An arginine juts from a helix of the target, an SCP2 domain-containing protein from Rhodobacterales, placing a positive charge beside a patch of phenylalanine, leucine and methionine. The binder facing this site is an antibody Fv, with residues numbered sequentially along each chain.

The target sequence: MFTNLTRTAGPGSKVAAMAPLLDMKLMLSSDTDDVLVTIREGAVTQCTPGPHVMASYDTRLVATTEAWTEYLAAVPRPGYHDIFALLRAGSIRFEGNLLPMMQNLLYIKRLLASLRPEVTA

The starting design: VH: QVQLVQSGAEVKKPGASVKVSCKGSGYVFLFLTIHWVRQAPGQRLEWIGEIFPFDGDAKYNQKFKGRVTLTVDISASTAYMELSSLRSEDTAVYYCARQSPLELRLLVPDIWGQGTLVTVSS VL: DVVMTQSPLSLPVTPGEPASISCRSSQSLVDSDGKTKLNWYLQKPGQSPQLLIYGASNRFSGVPDRFSGSGSGTDFTLKISRVEAEDVGVYYCMQNLQDPQTFGQGTKVEIK

A model of the two together, with the target as the first chain:
């Protein structure tokens, strides 16, 4: 689900250029995946799938596989289009040190949205 | 430690308005819905509504439609409940409570403020 | 609105004895995710409500294991295996499946 970030938000990507000083580890969790995303100077340099034993991360985003699938659709339905709409509905949970994410909200939204397929309509 | 601290007791006349504050600390205020609940003397708890601080989106119990307004001041980590056109039946203790972050889609209040007594008398 | 009905409304107990409180909802509280949106609160004298049980059977952090919740669909039970003096107060069931969220009438537990 999330490992394509190394292509869509890797070194030289438009997403990476949005936060060129950001270093963080972001854990993205679903029912089936627990993927550690390593971000260096705004670029996704590594996606490490689970299982993890005492993994170090800054911020963790936890949602069901269904919620992630809806959010990552090419054209998400209303209520699934934004991680804060998911948060209000209780469909996502935020854990850990949230400061890096809060300081870089637009970057995080663009990072996640980079996984959406292209729209052909 | 997670706390919700409410403003002090108020005495109001019928027809007036009251605004109760609820300051959150010890957690990220922006990300957790605040619920408002009241309890009239000798009666059950009654849900008034809820507000999501991040975008200010509020939902209301239809019983209070047109009389209640929920707002937040994000910079002060404070939620507000304003109830207008007060009646003697609005005499109650008013509570704020934060929505639990424990599980996805649980959506249950877990930490409550100390309560604010609002007395409406002529 | 979902109507929540508790029984009994008053429950005098002897310390050390078990207690049982029933709650019935006017419709099923099972959500589309398979989770049950039934919760139990205790309001001790002069205090705000405190969460005891969420999701019908899960104890909230710090709640003693003498408290347990059970039930299915529309019928729920809170049990206290051995009542202590600190357990006095009013117990409420509450549903958070549908807005408006609604509470039962309360069950006053007191030492006789």
């Amino acid at each position: 689900m999330f490992t394509n970030l190394t292509r869509t938000a890797g070194p030289g990507s438009k997403v990476a250029a949005m936060a060129p000083l950001l270093d963080m580890k972001l854990m993205l969790s679903s029912d089936t995946d627990d993927v550690l995303v390593t971000i260096r100077e705004g670029a996704v340099t590594q996606c490490t799938p689970g299982p993890h034993v005492m993994a170090s991360y800054d911020t963790r985003l936890v949602a069901t596989t269904e919620a992630w699938t809806e959010y990552l659709a090419a054209v998400p339905r209303p209520g699934y289009h934004d991680i804060f709409a998911l948060l209000r509905a209780g469909s996502i949970r935020f854990e850990g040190n949230l400061l890096p994410m809060m300081q870089n909200l637009l970057y995080i939204k663009r990072l996640l949205a980079s996984l959406r397929p292209e729209v052909t309509a | 430690q997670v706390q919700l601290v409410q403003s002090g007791a108020e005495v109001k006349k019928p027809g007036a308005s009251v605004k109760v504050s609820c300051k959150g600390s010890g957690y990220v205020f922006l990300f957790l819905t605040i619920h408002w609940v009241r309890q009239a003397p000798g009666q059950r708890l009654e849900w008034i509504g809820e507000i999501f601080p991040f975008d200010g989106d509020a939902k209301y119990n239809q019983k209070f439609k047109g009389r209640v307004t929920l707002t937040v001041d994000i910079s002060a980590s404070t939620a507000y409940m304003e109830l207008s056109s007060l009646r003697s039946e609005d005499t109650a203790v008013y509570y704020c409570a934060r929505q639990s972050p424990l599980e996805l889609r649980l959506l249950v209040p877990d930490i409550w403020g100390q309560g604010t007594l609002v007395t409406v008398s002529s | 609105d979902v109507v929540m009905t508790q029984s009994p409304l008053s429950l005098p107990v002897t310390p050390g004895e078990p207690a049982s409180i029933s709650c019935r909802s006017s419709q099923s509280l099972v959500d589309s995710d398979g989770k049950t949106k039934l919760n139990w609160y205790l309001q001790k004298p002069g205090q705000s409500p405190q969460l005891l049980i969420y999701g019908a059977s899960n104890r909230f952090s710090g709640v003693p294991d003498r408290f347990s919740g059970s039930g299915s669909g529309t019928d729920f039970t809170l049990k206290i295996s051995r009542v202590e003096a600190e357990d006095v107060g009013v117990y409420y069931c509450m549903q958070n499946l549908q807005d408006p969220q609604t509470f039962g009438q309360g069950t006053k537990v007191e030492i006789k």

Every structure here is modelled, and every effect on binding comes from a calculation on the interface rather than an experiment.

In the starting design, the arginine, target Arg88, forms salt bridges with heavy Asp55 and Asp57, while heavy Phe52 rests against it. Heavy Phe31, in CDR-H1, sits in the hydrophobic patch of target Phe84, Leu87, Phe94, Leu98, Met101 and Met102. CDR-H3 lies along target Gly90 to Arg93. This design is the first running best, and each candidate is made from, and compared with, the running best of the moment.

What happens when heavy Phe31→Ile, Phe54→Asp and Leu102→Asp are made together? The candidate is predicted to bind far worse. It has no reliable modelled position on the target, so only the old contacts offer clues. Isoleucine may fill the patch less fully than a ring, and aspartate puts a charge where heavy Phe54 meets target Phe84. Heavy Leu102 only grazes target Arg93, but no single substitution can be blamed.

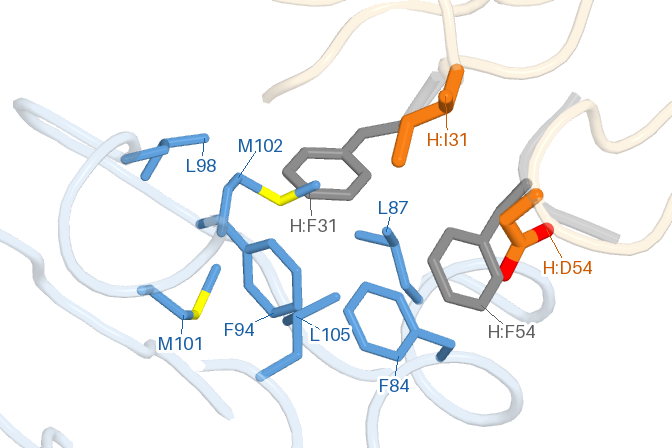
Heavy Phe31→Ile and Phe54→Asp are overlaid on the earlier pose near target Phe84, Phe94 and Met102, with old side chains gray, new ones orange and target residues blue. Only one of the repeated predictions is pictured each time, with dashes for its possible hydrogen bonds; the text follows the consensus of the predictions, so the two can differ.

How about heavy Phe52→Val, Asp57→Ser and Arg105→Phe? This set is computed to be strongly unfavorable, and its placement is uncertain. In the running best, heavy Phe52 leans on target Leu87 and Arg88, and heavy Arg105 makes a backbone-to-backbone hydrogen bond with target Gly90. Valine offers less surface, and serine cannot replace the salt bridge of heavy Asp57, so a looser hold on target Arg88 is one plausible cause.

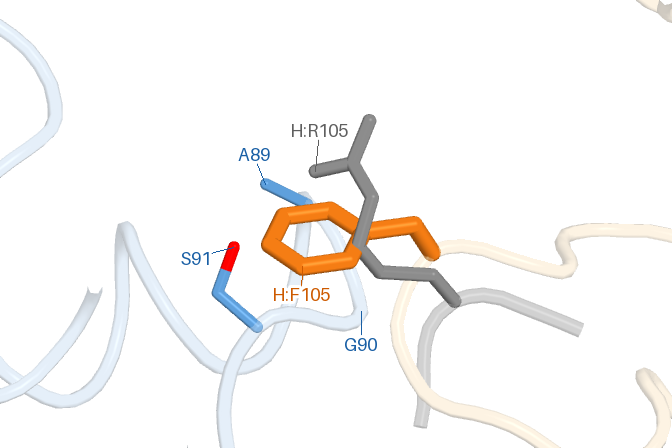
Heavy Arg105→Phe is shown beside target Ala89, Gly90 and Ser91.

What does heavy Leu107→Met do in CDR-H3? It underperforms in silico. The leucine only brushes target Arg88, Ala89 and Gly90, and the methionine version yields no dependable complex. Such faint contacts leave the loss unexplained.

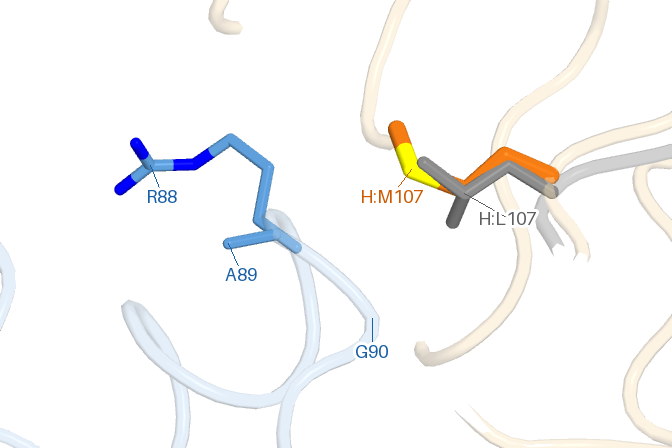
Heavy Leu107→Met appears with target Arg88, Ala89 and Gly90.

What comes of adding a hydroxyl with heavy Phe31→Tyr? The result is a much poorer predicted binder, with no settled position on the target. Phenylalanine here is surrounded by nonpolar side chains, where a hydroxyl would probably shed water without finding a hydrogen-bond partner, or simply not fit.

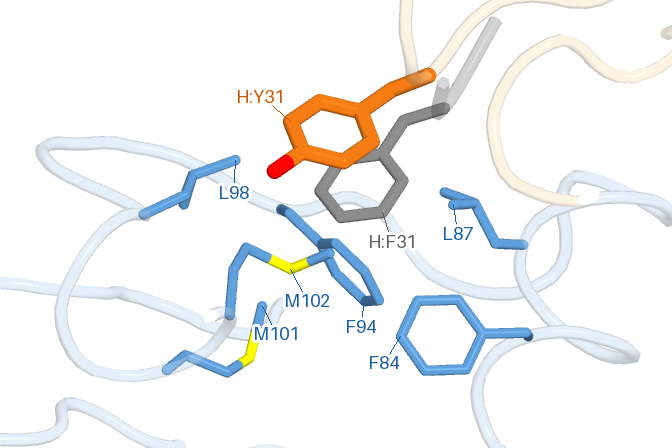
Heavy Phe31→Tyr is drawn among target Phe84, Leu87, Phe94, Leu98, Met101 and Met102.

How do heavy Asp57→Glu, Glu103→Asp and Leu104→Val fare? By the model, this candidate is far less likely to bind, and its new contacts cannot be trusted. Beforehand, heavy Asp57 pairs with target Arg88, heavy Glu103 skims target Arg93, and heavy Leu104 nestles against target Val62, Ala63, Ser91, Ile92 and Arg93. Each substitution keeps the chemistry but adds or removes one carbon, suggesting that reach matters at one or more of these positions.

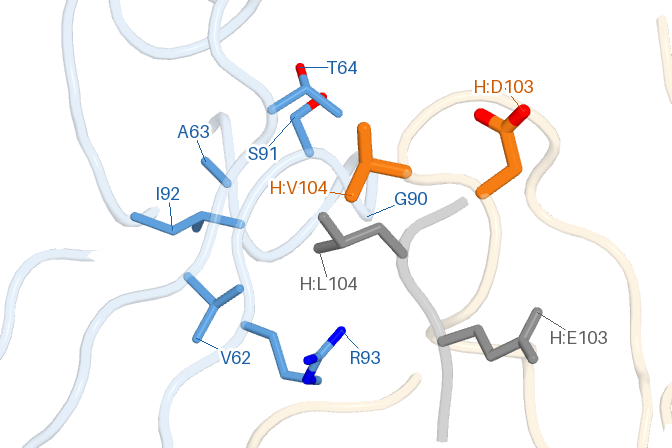
Heavy Leu104→Val and Glu103→Asp are shown near target Val62, Ala63, Ile92 and Arg93.

Where do heavy Phe52→His, Asp55→Tyr and Leu104→Tyr lead? Predicted binding is far worse, and no clear arrangement emerges. The set removes one charged partner of target Arg88, makes the ring beside it more polar, and puts a bulky aromatic where leucine fits against target Val62 and Ile92. Any of these could contribute.

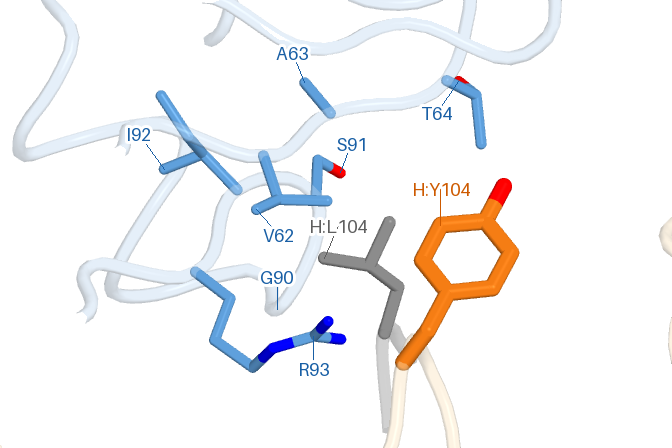
Heavy Leu104→Tyr is overlaid on the earlier pose beside target Val62, Ala63 and Ile92.

What follows from heavy Pro101→Val in CDR-H3? The candidate outperforms the starting design in silico and becomes the running best. Proline scarcely reaches target Arg93, whereas valine lies against Gly90 and Arg93 and makes a backbone hydrogen bond to the latter. Replacing proline frees an amide and relaxes the backbone, which may let the loop settle along the target. Elsewhere, heavy Val28 now meets target Leu98 and Met102, heavy Glu50 replaces Asp55 as a partner of target Arg88, and heavy Leu104 loses touch with target Ser91.

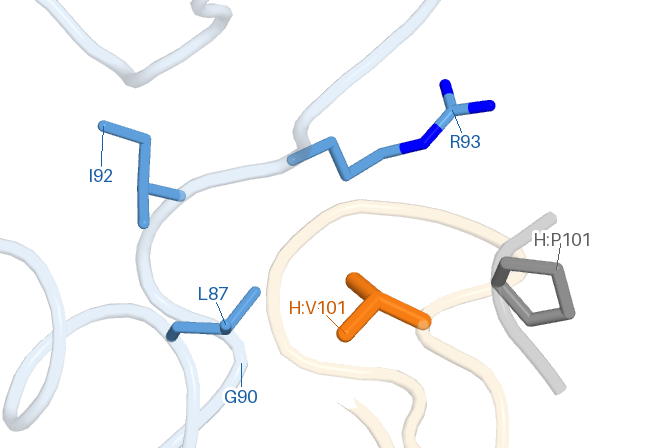
Heavy Pro101→Val appears with target Leu87, Gly90, Ile92 and Arg93.

With that valine carried forward, what do heavy Phe52→Asp, Leu104→Tyr and Leu107→Tyr bring? They are computed to be highly unfavorable, leaving the complex poorly defined. Aspartate might seem to suit target Arg88, but it removes the ring that rests there. The tyrosines may also crowd snug sites, since heavy Leu104 adjoins target Ile92 and heavy Leu107 now lies on target Ala89 and Gly90.

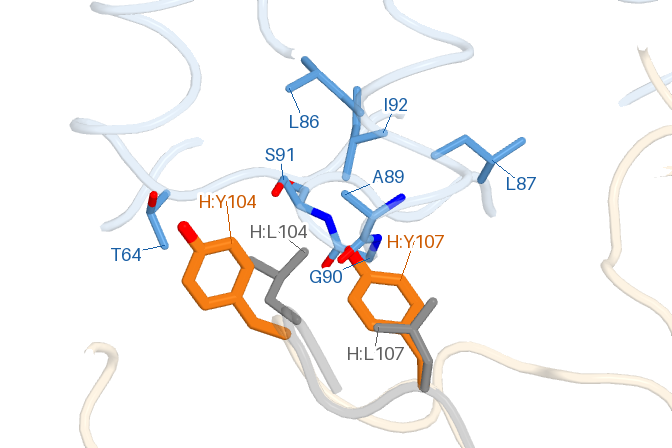
Heavy Leu104→Tyr and Leu107→Tyr are overlaid on the earlier pose near target Ala89, Gly90, Ser91 and Ile92.

How does the patch respond to heavy Phe31→Asn? This candidate is predicted to bind much worse. Asparagine keeps contact with target Leu87, Phe94 and Met102 but loses Phe84, Leu98 and Met101, so a small polar amide seems a poor filler. Target Arg88 also loses its salt bridge with heavy Glu50 and a backbone hydrogen bond with heavy Asp57.

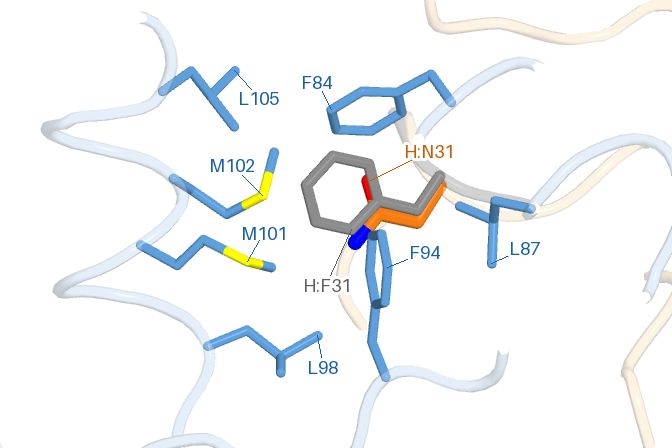
Heavy Phe31→Asn is shown among target Phe84, Leu87, Phe94, Leu98 and Met102.

What if heavy Arg105→Tyr trades a charge for a ring? Predicted binding is about the same, and the running best stands. Tyrosine gives up a hydrogen bond to the backbone of target Ala89 but lies against Gly90 and Ser91. Farther off, heavy Phe31 loses target Met101, and heavy Asp57 its backbone hydrogen bond with target Arg88. The main-chain bond to target Gly90 survives and may matter more than the side chain.

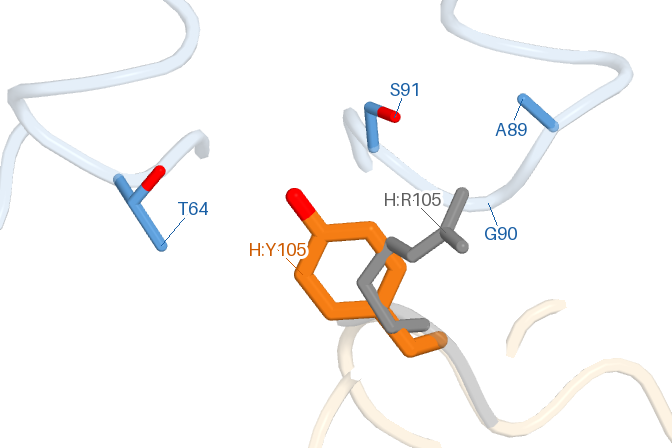
Heavy Arg105→Tyr is drawn with target Thr64, Ala89, Gly90 and Ser91.

How does heavy Phe31→Tyr behave now that heavy Val101 is present? Again it underperforms badly in silico. This time the contacts are readable: of the whole patch, tyrosine retains only target Phe84 and Leu87. That supports the inference that the hydroxyl keeps the ring from seating.

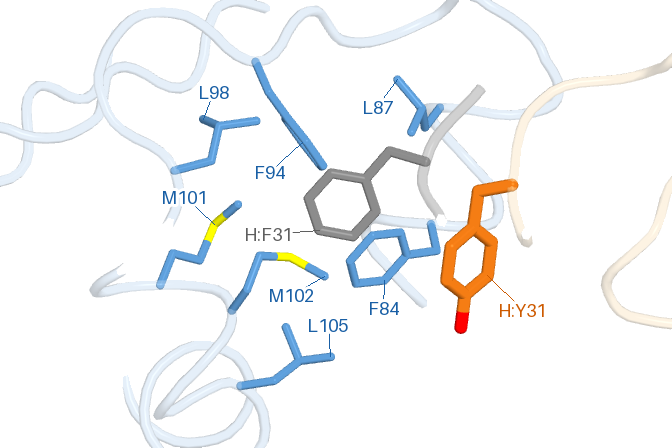
Heavy Phe31→Tyr appears near target Phe84, Leu87, Phe94, Met102 and Leu105.

And the same substitution in CDR-H2, heavy Phe54→Tyr? It gives a better predicted binder, which becomes the running best. The ring stays against target Phe84, and the residue gains a hydrogen bond to target Lys109. Here the hydroxyl has a polar partner within reach, which probably explains the contrast with heavy position 31.

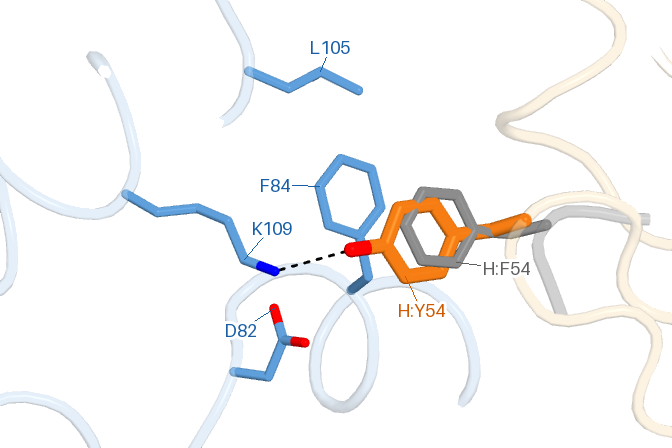
Heavy Phe54→Tyr is shown with target Asp82, Phe84, Leu105 and Lys109.

What does reversing a charge in CDR-L1, light Asp33→Lys, do? It is computed to be roughly neutral and is not kept. Aspartate has no lasting contact, while lysine forms a salt bridge with target Glu66, and heavy Arg105 loses its hydrogen bond to target Ala89. These changes may cancel, or competition from water may leave the bridge worth little.

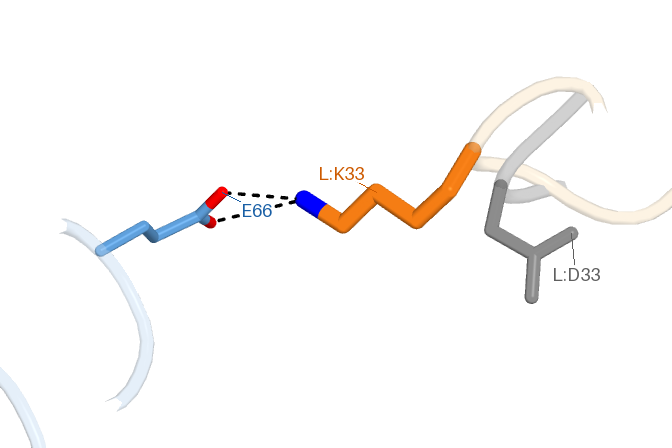
Light Asp33→Lys is drawn with target Glu66.

Does a longer polar side chain, heavy Thr33→Gln, make a difference? By the model, the candidate is about as likely to bind, so threonine stays. Both residues merely skirt target Arg88, and the extra length apparently finds nothing to hold.

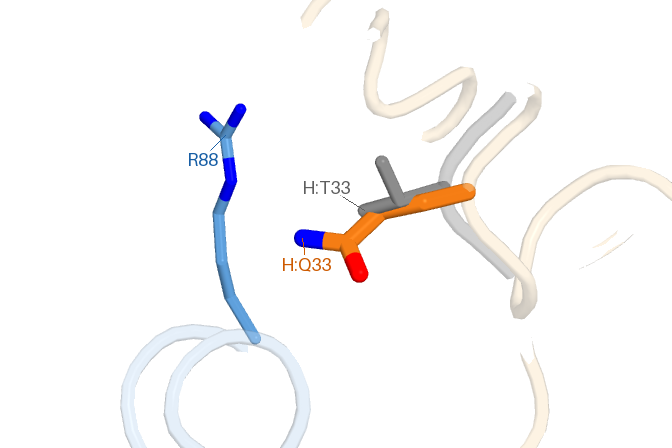
Heavy Thr33→Gln appears beside target Arg88.

What of the neighboring substitution, heavy Ile34→Met? It roughly ties the running best in silico and is left behind. Neither side chain makes steady contact with the target, which fits the lack of effect.

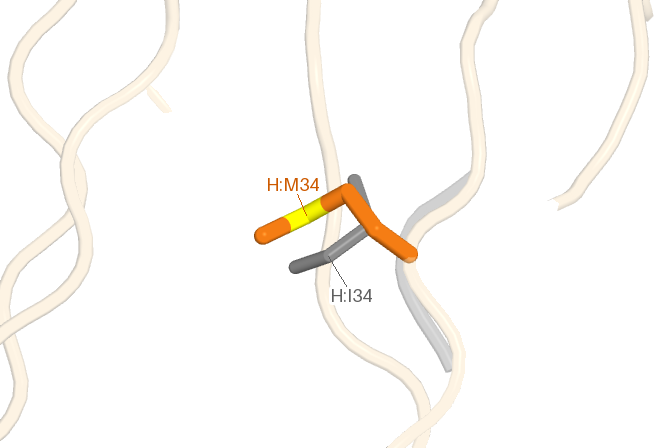
Heavy Ile34→Met is shown with no target residue near enough to draw.

How do heavy Leu32→Tyr, heavy Arg105→Gly and light Asp33→Lys combine? Together they are computed to be favorable, and all three are kept. Heavy Tyr32 and light Lys33 lightly brush target Leu98 and Glu66, respectively, where their predecessors have no steady contact. Glycine drops the hydrogen bonds to target Ala89 and Ser91 but preserves the main-chain bond with Gly90. Target Leu87 exchanges contact with heavy Phe31 for heavy Phe52, and heavy Leu104 loses target Arg93. These contacts do not clearly explain the gain, and no substitution can take sole credit, though the lysine alone changes little.

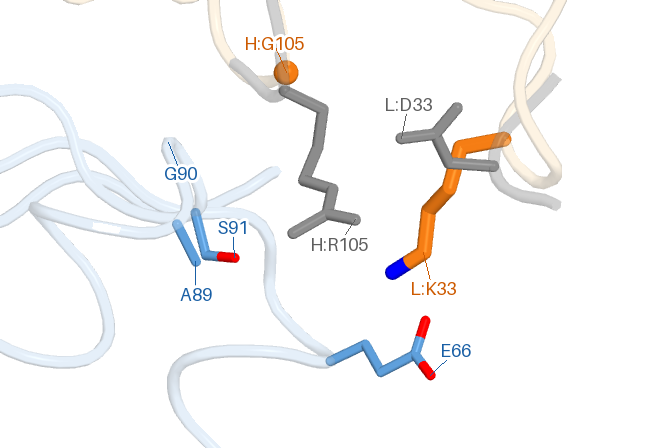
Heavy Arg105→Gly and light Asp33→Lys are shown with target Glu66, Ala89, Gly90 and Ser91.

This candidate is the best overall, predicted to bind far better than the start, with a confidently modelled interface. It carries heavy Leu32→Tyr, Phe54→Tyr, Pro101→Val and Arg105→Gly, plus light Asp33→Lys.

The final design: VH: QVQLVQSGAEVKKPGASVKVSCKGSGYVFLFYTIHWVRQAPGQRLEWIGEIFPYDGDAKYNQKFKGRVTLTVDISASTAYMELSSLRSEDTAVYYCARQSVLELGLLVPDIWGQGTLVTVSS VL: DVVMTQSPLSLPVTPGEPASISCRSSQSLVDSKGKTKLNWYLQKPGQSPQLLIYGASNRFSGVPDRFSGSGSGTDFTLKISRVEAEDVGVYYCMQNLQDPQTFGQGTKVEIK

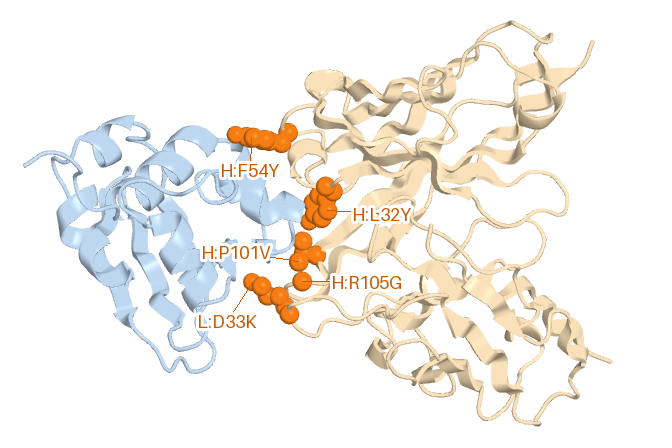
The final complex shows the target in pale blue and the binder in pale orange, with side chains that differ from the start as orange spheres.

For this target, the predictions favor phenylalanine at heavy 31 in the hydrophobic patch, flanked by heavy Val28, and tyrosine at heavy 54, where it reaches both target Phe84 and Lys109. Around target Arg88, they favor the ring of heavy Phe52 and the acids of heavy Glu50 and Asp57, although heavy Lys59 leaves a like charge nearby. In CDR-H3, they favor aliphatic side chains at heavy Val101, Leu104 and Leu107, with backbone hydrogen bonds from heavy 101 and 105 to target Arg93 and Gly90. The side chain at heavy 105 appears dispensable.

The predictions argue against polar groups at heavy 31, proline at heavy 101 and methionine at heavy 107. They also discourage resizing heavy Leu104 or replacing heavy Phe52 and Asp57, though that evidence comes only from combined substitutions.